Scientist: The target is the flagellar protein FliT, from Pseudomonadota.

Its sequence: MDPTLPLYEAMHHLSSEMLVAARANDWDQFCLLEREAAELRDRLVRYEMPAASPASLDEGGRARKVALIQQILAEDREIRSHTDPWLEHVRALLAGNSRQRAINNAYGLRSG

The starting minibinder: DDDDDDEEAIIIIILAILYYSSSLSTVKEINKELKEFLKEVEDEDDEEEKKELKKLIKPTDKFIESLEGNIEILERHLKELIDDDDDD

A model of the two together, with the target as the first chain:
């Protein structure tokens, strides 16, 4: 039995909760959930497969990991459908503020 | 059937890594611009503007962390799939 499967299942659950937060534009909640997701990812990264693994791994366990990864990827695509418009809004704000800063500099507030 | 499933899984993982890497580049650019703007407004002592910028920076920091973490996990999983094929 692969002990990383429960971690992938927990990551999938967190991804679903993060999607709810993204739909609501609740970025405070999104950041709290991401903190939990980062801890799970850190555990996955630090987990090392036993060196004594036989030559054949369980095909069912490998297929289940791929299915979980596909589910997480699909939810991440939906999360991005909410963050992309937000990022475009941020980019527009930056462009407007950059224009205002250029106007201020042109009036000689800063040379150089 | 089994060989087709492994090859399809490898392709899906590679495409996901490419997708995440493209998204990461975009978010990193916006994150960098936000941080540079925060440094510019430090001279103006506008606490409301600084507070609003930090509210924008915080989610972009976390989104970068998520994308980098997902890429690392996918690359590790891909290595596991490729290493199993090498035993032939």

All structures and binding outcomes here are computational estimates, and none has been measured.

Should I prioritize A16S with R76E when choosing which binders to make?

Colleague: No, predicted binding falls. On the binder's first helix, Ser16 touches target Leu73 as Ala16 does. On its second, Arg76 hydrogen-bonds to the backbone of target Leu44, Val45 and Tyr47, whereas Glu76 only rests against Met49. Glutamate cannot donate those bonds, which may explain the drop, though the mutations aren't separated. We keep the starting design.

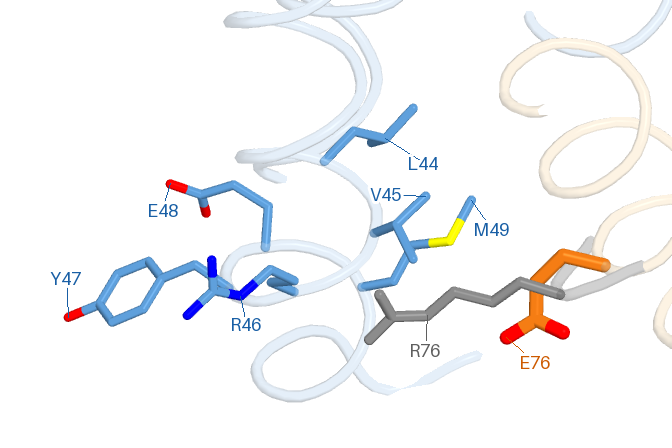
R76E near target Leu44, Val45, Tyr47 and Met49, with the old side chain gray, the new one orange and target residues blue. Each close-up shows one of several predicted models, with close polar atoms joined by dashes; some don't hold up in repeat predictions, and the text doesn't count them.

Scientist: Does K62R reduce predicted binding to the target?

Colleague: No, it increases it. Lys62, on the binder's second helix, lies against target Cys31 and Glu34. Arginine keeps both, reaches Arg35 and forms a salt bridge with Glu34. That bridge probably outweighs the nearby positive charge of Arg35. This variant becomes the working design.

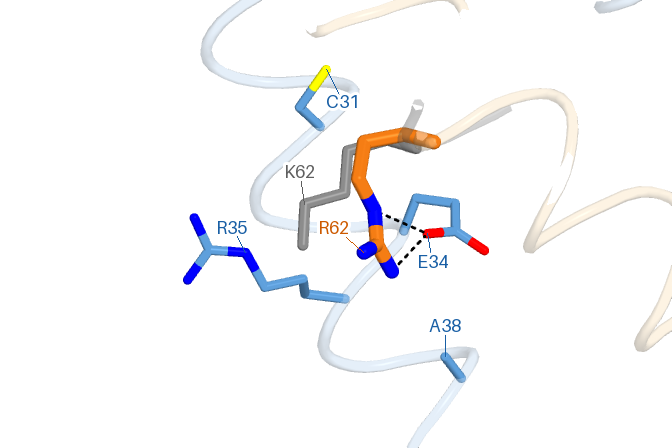
K62R beside target Cys31, Glu34 and Arg35.

Scientist: I'm curious whether R62F with I73Q leaves the target bound more firmly in the model.

Colleague: No, far less firmly. Binder Phe62 still touches target Cys31 and Glu34 but cannot form the salt bridge. Further along that helix, Ile73 nestles among target Tyr8, Met11, Arg41 and Leu44, and glutamine loses Tyr8 while bringing a polar group into largely nonpolar surroundings. Either could be costly, and neither is kept.

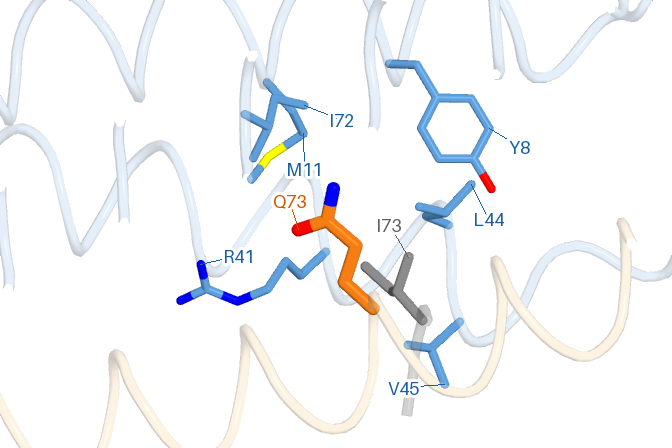
I73Q among target Tyr8, Met11, Arg41 and Leu44.

Scientist: How's binding affected by Y20A with L67H?

Colleague: Very negatively in the prediction, with no reliable placement on the target. Tyr20, on the binder's first helix, covers target Leu73 and Asp76 and hydrogen-bonds to the latter. Alanine has neither the ring nor the hydroxyl. Binder Leu67 has no stable contact to lose, so I suspect the tyrosine, but this pair can't settle it.

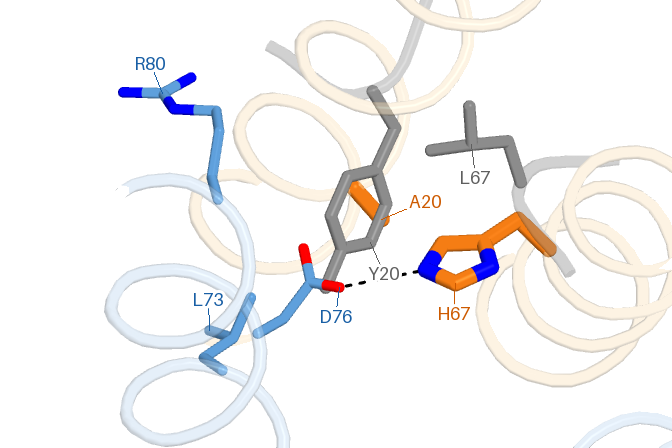
Y20A and L67H with target Leu73, Asp76 and Arg80.

Scientist: Should I prioritize G69Q?

Colleague: No, binding is expected to fall. Gly69, on the binder's second helix, only grazes target Arg41. Glutamine lies against Arg41 and Ala38 and hydrogen-bonds to the Ala38 backbone, while binder His77 loses target Lys65. The added contacts don't explain the decline, though a larger side chain might shift the helix. Glycine stays.

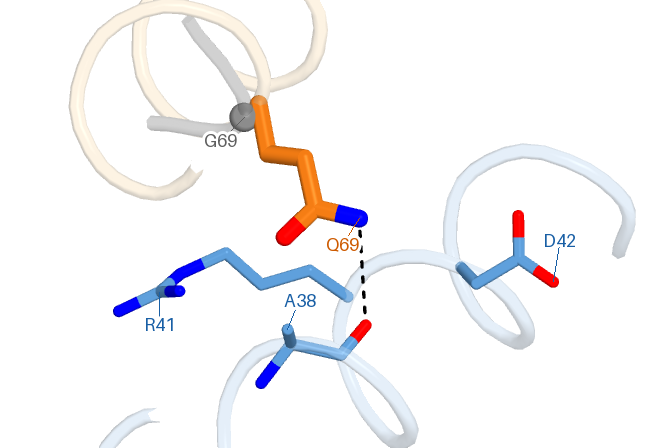
G69Q beside target Ala38 and Arg41.

Scientist: Does E44H with H77Q reduce binding?

Colleague: No, predicted binding holds about level. Binder position 44, in a loop, has no lasting contact with either side chain here. On the second helix, His77 rests on target Lys65 and Ile69. Glutamine keeps Ile69 and trades Lys65 for hydrogen bonds to Tyr8 and Glu48, perhaps an even exchange. The working design is unchanged.

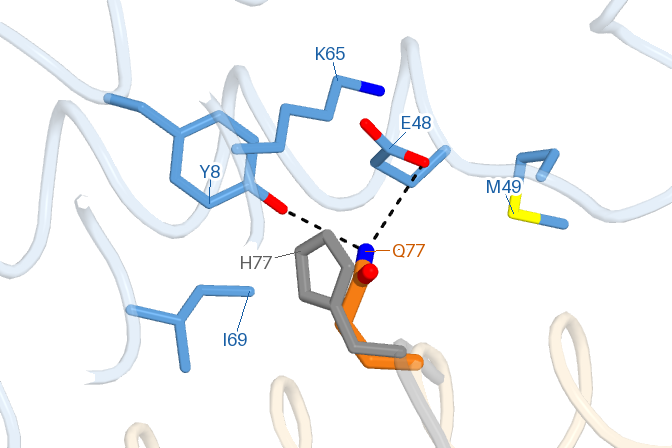
H77Q with target Tyr8, Glu48, Lys65 and Ile69.

Scientist: Would I30R with E72A hold the target more firmly than the working design does?

Colleague: No, less firmly, by prediction. Ile30, on the binder's first helix, sits against target Leu87 and Arg91. Arginine keeps those contacts but sets a positive charge beside Arg91. On the second helix, shortening Glu72 to alanine nearly removes its contact with target Val45. Repulsion and lost packing are both plausible causes, and we drop the pair.

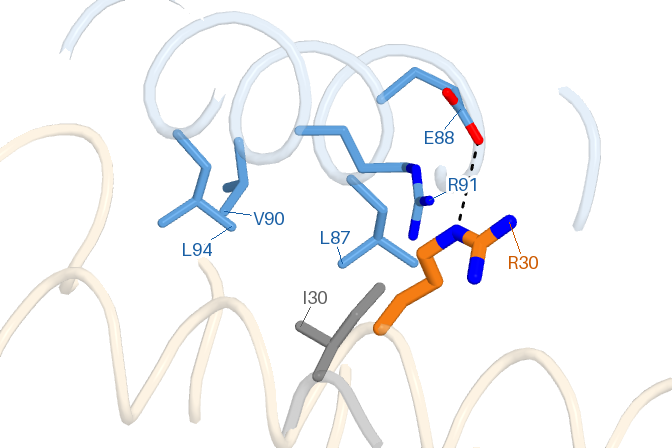
I30R beside target Leu87 and Arg91.

Scientist: How's binding affected by L56I with E65G?

Colleague: The prediction is much poorer, without a dependable bound arrangement. Binder Leu56 lies against target Trp86 and Val90, and isoleucine, branching nearer the backbone, may fit there badly. Binder Glu65 only brushes target Glu34 and Arg41, but glycine could loosen the second helix. I can't assign the loss to either alone.

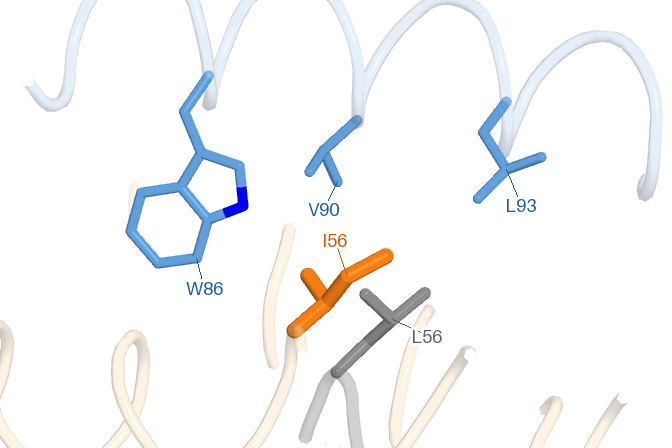
L56I near target Trp86, Val90 and Leu93.

Scientist: Should I put L34W with T60M high on my list?

Colleague: No, modelled binding falls sharply. Binder Trp34 keeps the leucine's contacts with target Val90 and Leu94 and adds Leu93, while binder Met60 touches target Trp86 as threonine does. However, binder Phe63 loses target Trp27 and Trp86. The extra bulk may push that ring out of its seat, so we keep the smaller residues.

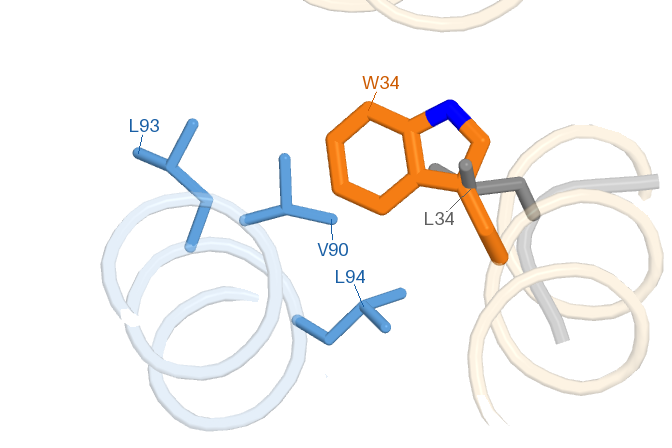
L34W against target Val90, Leu93 and Leu94.

Scientist: Does V27P with L67H reduce binding?

Colleague: No, the model has it increasing. Val27, in the binder's first helix, hardly reaches target Leu87, whereas proline's ring settles against it. Binder His67, like the leucine, has no stable contact. Elsewhere, binder Tyr19 gains target Leu73 and Arg77, and binder Leu74 gains target Ile69, suggesting a small reseating. Both mutations enter the working design, with the credit unresolved.

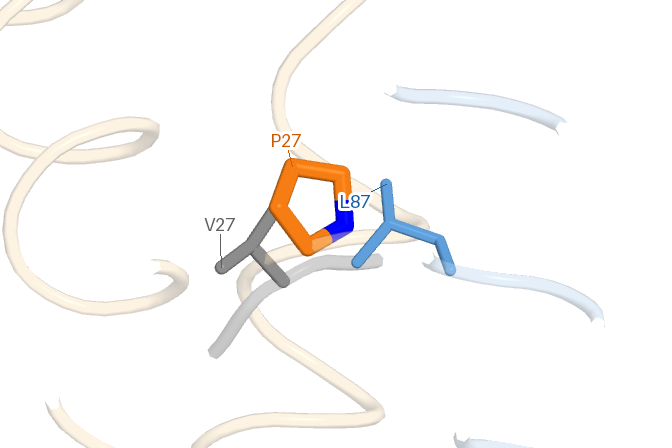
V27P beside target Leu87.

Scientist: I'd like to know whether P59S with F63M gives a firmer hold.

Colleague: No, the predicted hold is far weaker. On the binder's second helix, Pro59 meets target Trp27, Cys31 and Trp86, and Phe63 fits among Trp27, Phe30, Thr83, Trp86 and Leu87. Serine only skims Cys31 and Trp86, and methionine retains just Thr83 and Trp86. This aromatic patch seems to prefer rigid, nonpolar rings, so both originals stay.

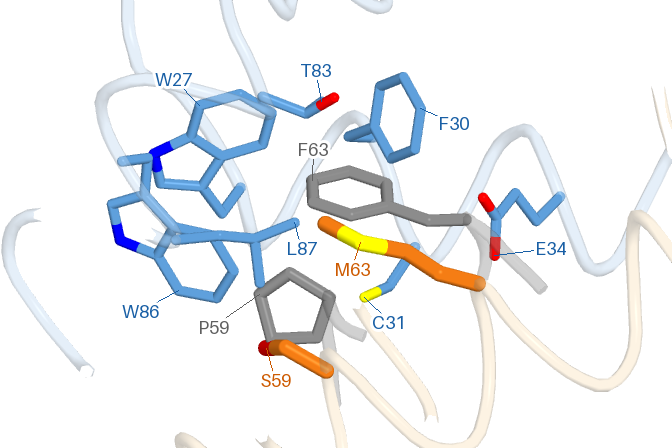
F63M and P59S with target Trp27, Phe30, Cys31, Thr83, Trp86 and Leu87.

Scientist: How's binding affected by E29N with S66T?

Colleague: Very negatively, according to the model. Asn29, on the binder's first helix, loses the glutamate's faint contact with target Arg91. Thr66, on the second, keeps serine's packing and backbone hydrogen bond with target Glu34 and adds another hydrogen bond to it. These contacts don't account for so large a drop. Neither mutation is kept.

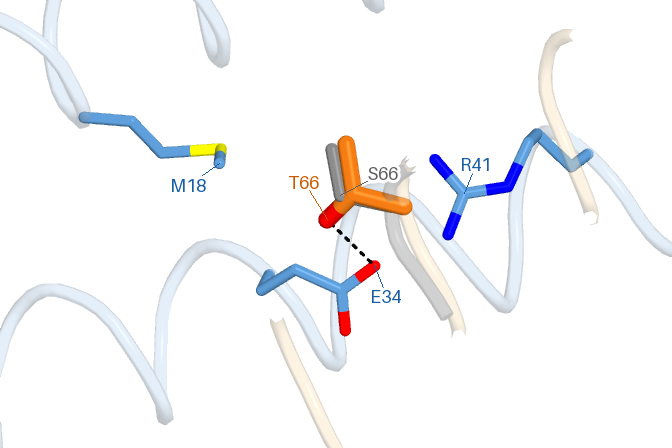
S66T near target Met18, Glu34 and Arg41.

Scientist: Should I prioritize F63S with R76L?

Colleague: No, predicted binding falls steeply, and the model finds no convincing complex. Serine removes the binder's Phe63 ring from the patch around target Trp27, Phe30 and Trp86. Leucine can't reproduce binder Arg76's hydrogen bonds to the backbone of target Val45 and Tyr47, or its salt bridge with Glu48. Both losses probably matter, though neither is isolated.

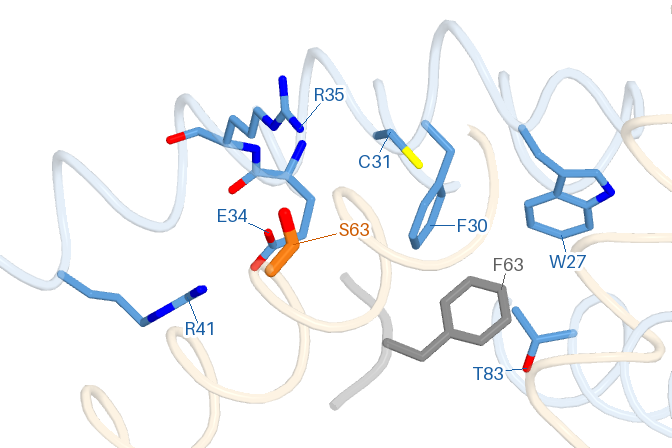
F63S laid onto the working design's pose, near target Trp27, Phe30 and Thr83.

Scientist: Does S66D with G69A reduce binding?

Colleague: Yes, greatly in the prediction, again with no trustworthy placement. Binder Ser66 sits against target Glu34, so aspartate would bring like charges together. Alanine at binder position 69 adds bulk near target Arg41, where glutamine also fares worse than glycine. This stretch may need small residues, but that is an inference. We keep serine and glycine.

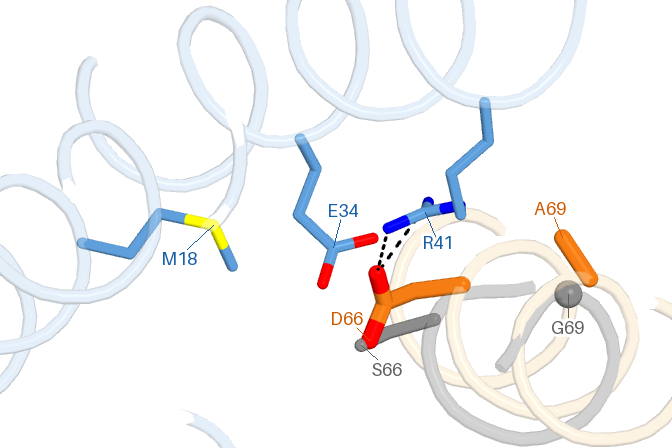
S66D and G69A near target Met18, Glu34 and Arg41.

Scientist: I'm curious whether Y19E with I30V leaves the target bound more firmly.

Colleague: Yes, more firmly in the model. On the binder's first helix, Glu19 keeps tyrosine's contacts with target Leu73 and Arg77 and adds salt bridges to Arg77 and Arg80. Val30 touches target Leu87, Val90 and Arg91 as isoleucine does, and binder Glu33 gains a bridge to Arg91. Matching these arginines with acids likely helps, although valine may contribute. Both join the working design.

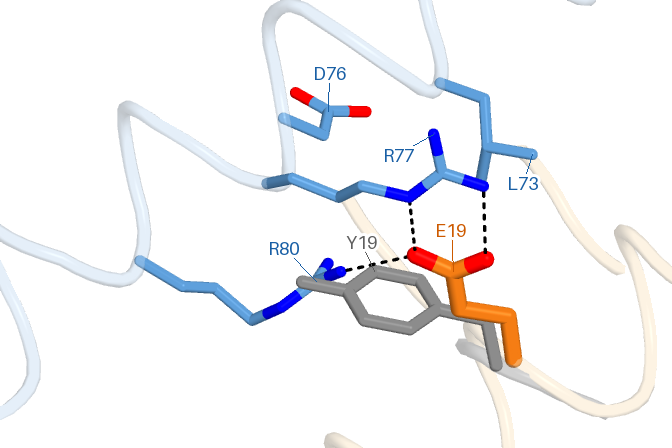
Y19E with target Leu73, Arg77 and Arg80.

Scientist: How's binding affected by Y20A with T26N?

Colleague: Predicted binding drops heavily, with no reliable bound structure. Alanine strips away binder Tyr20's packing on target Leu73 and Asp76 and its hydrogen bond to Asp76. Asparagine may also spoil binder Thr26's contact with target Leu87. Both variants containing Y20A lose their placement, which points toward the tyrosine without proving it. The working design stands.

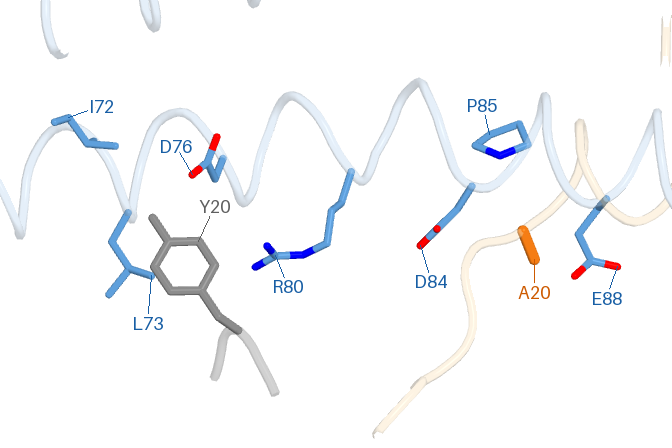
Y20A laid onto the working design's pose, near target Leu73, Asp76 and Arg80.

Scientist: Which design is best overall?

Colleague: The one carrying K62R, V27P, L67H, Y19E and I30V. It is predicted to bind far better than the start, with a confidently modelled interface in which binder His67 now hydrogen-bonds to target Arg80.

Its sequence: DDDDDDEEAIIIIILAILEYSSSLSTPKEVNKELKEFLKEVEDEDDEEEKKELKKLIKPTDRFIESHEGNIEILERHLKELIDDDDDD

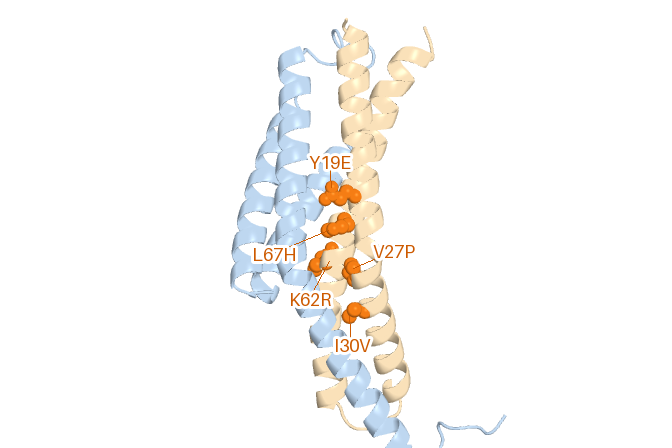
The final complex, with the target pale blue, the binder pale orange and side chains that differ from the start as orange spheres.

Scientist: So what does this target want from a binder?

Colleague: The predictions favor nonpolar packing supported by well-placed charges, though paired mutations leave many individual roles inferred. The binder's Pro59 and Phe63 rings suit the target's Trp27 and Trp86 patch, with binder Leu56 alongside. Binder Pro27, Val30 and Leu34 cover the target's Leu87 to Leu94 stretch, and binder Ile73 fits by target Tyr8 and Leu44. Binder Tyr20 offers a ring for target Leu73 and a hydroxyl for Asp76.

For charges, they favor binder Arg62 opposite target Glu34, and binder acids at 19 and 33 facing target Arg77, Arg80 and Arg91. Binder position 76 appears to suit arginine, which can reach the backbone around target Val45.

They disfavor removing the binder's rings at 20, 59 and 63, enlarging Leu34 and Thr60 together, or replacing the small Ser66 and Gly69. Avoid a positive charge at binder position 30 or a negative one at 66, and don't assume that an extra hydrogen bond improves predicted binding.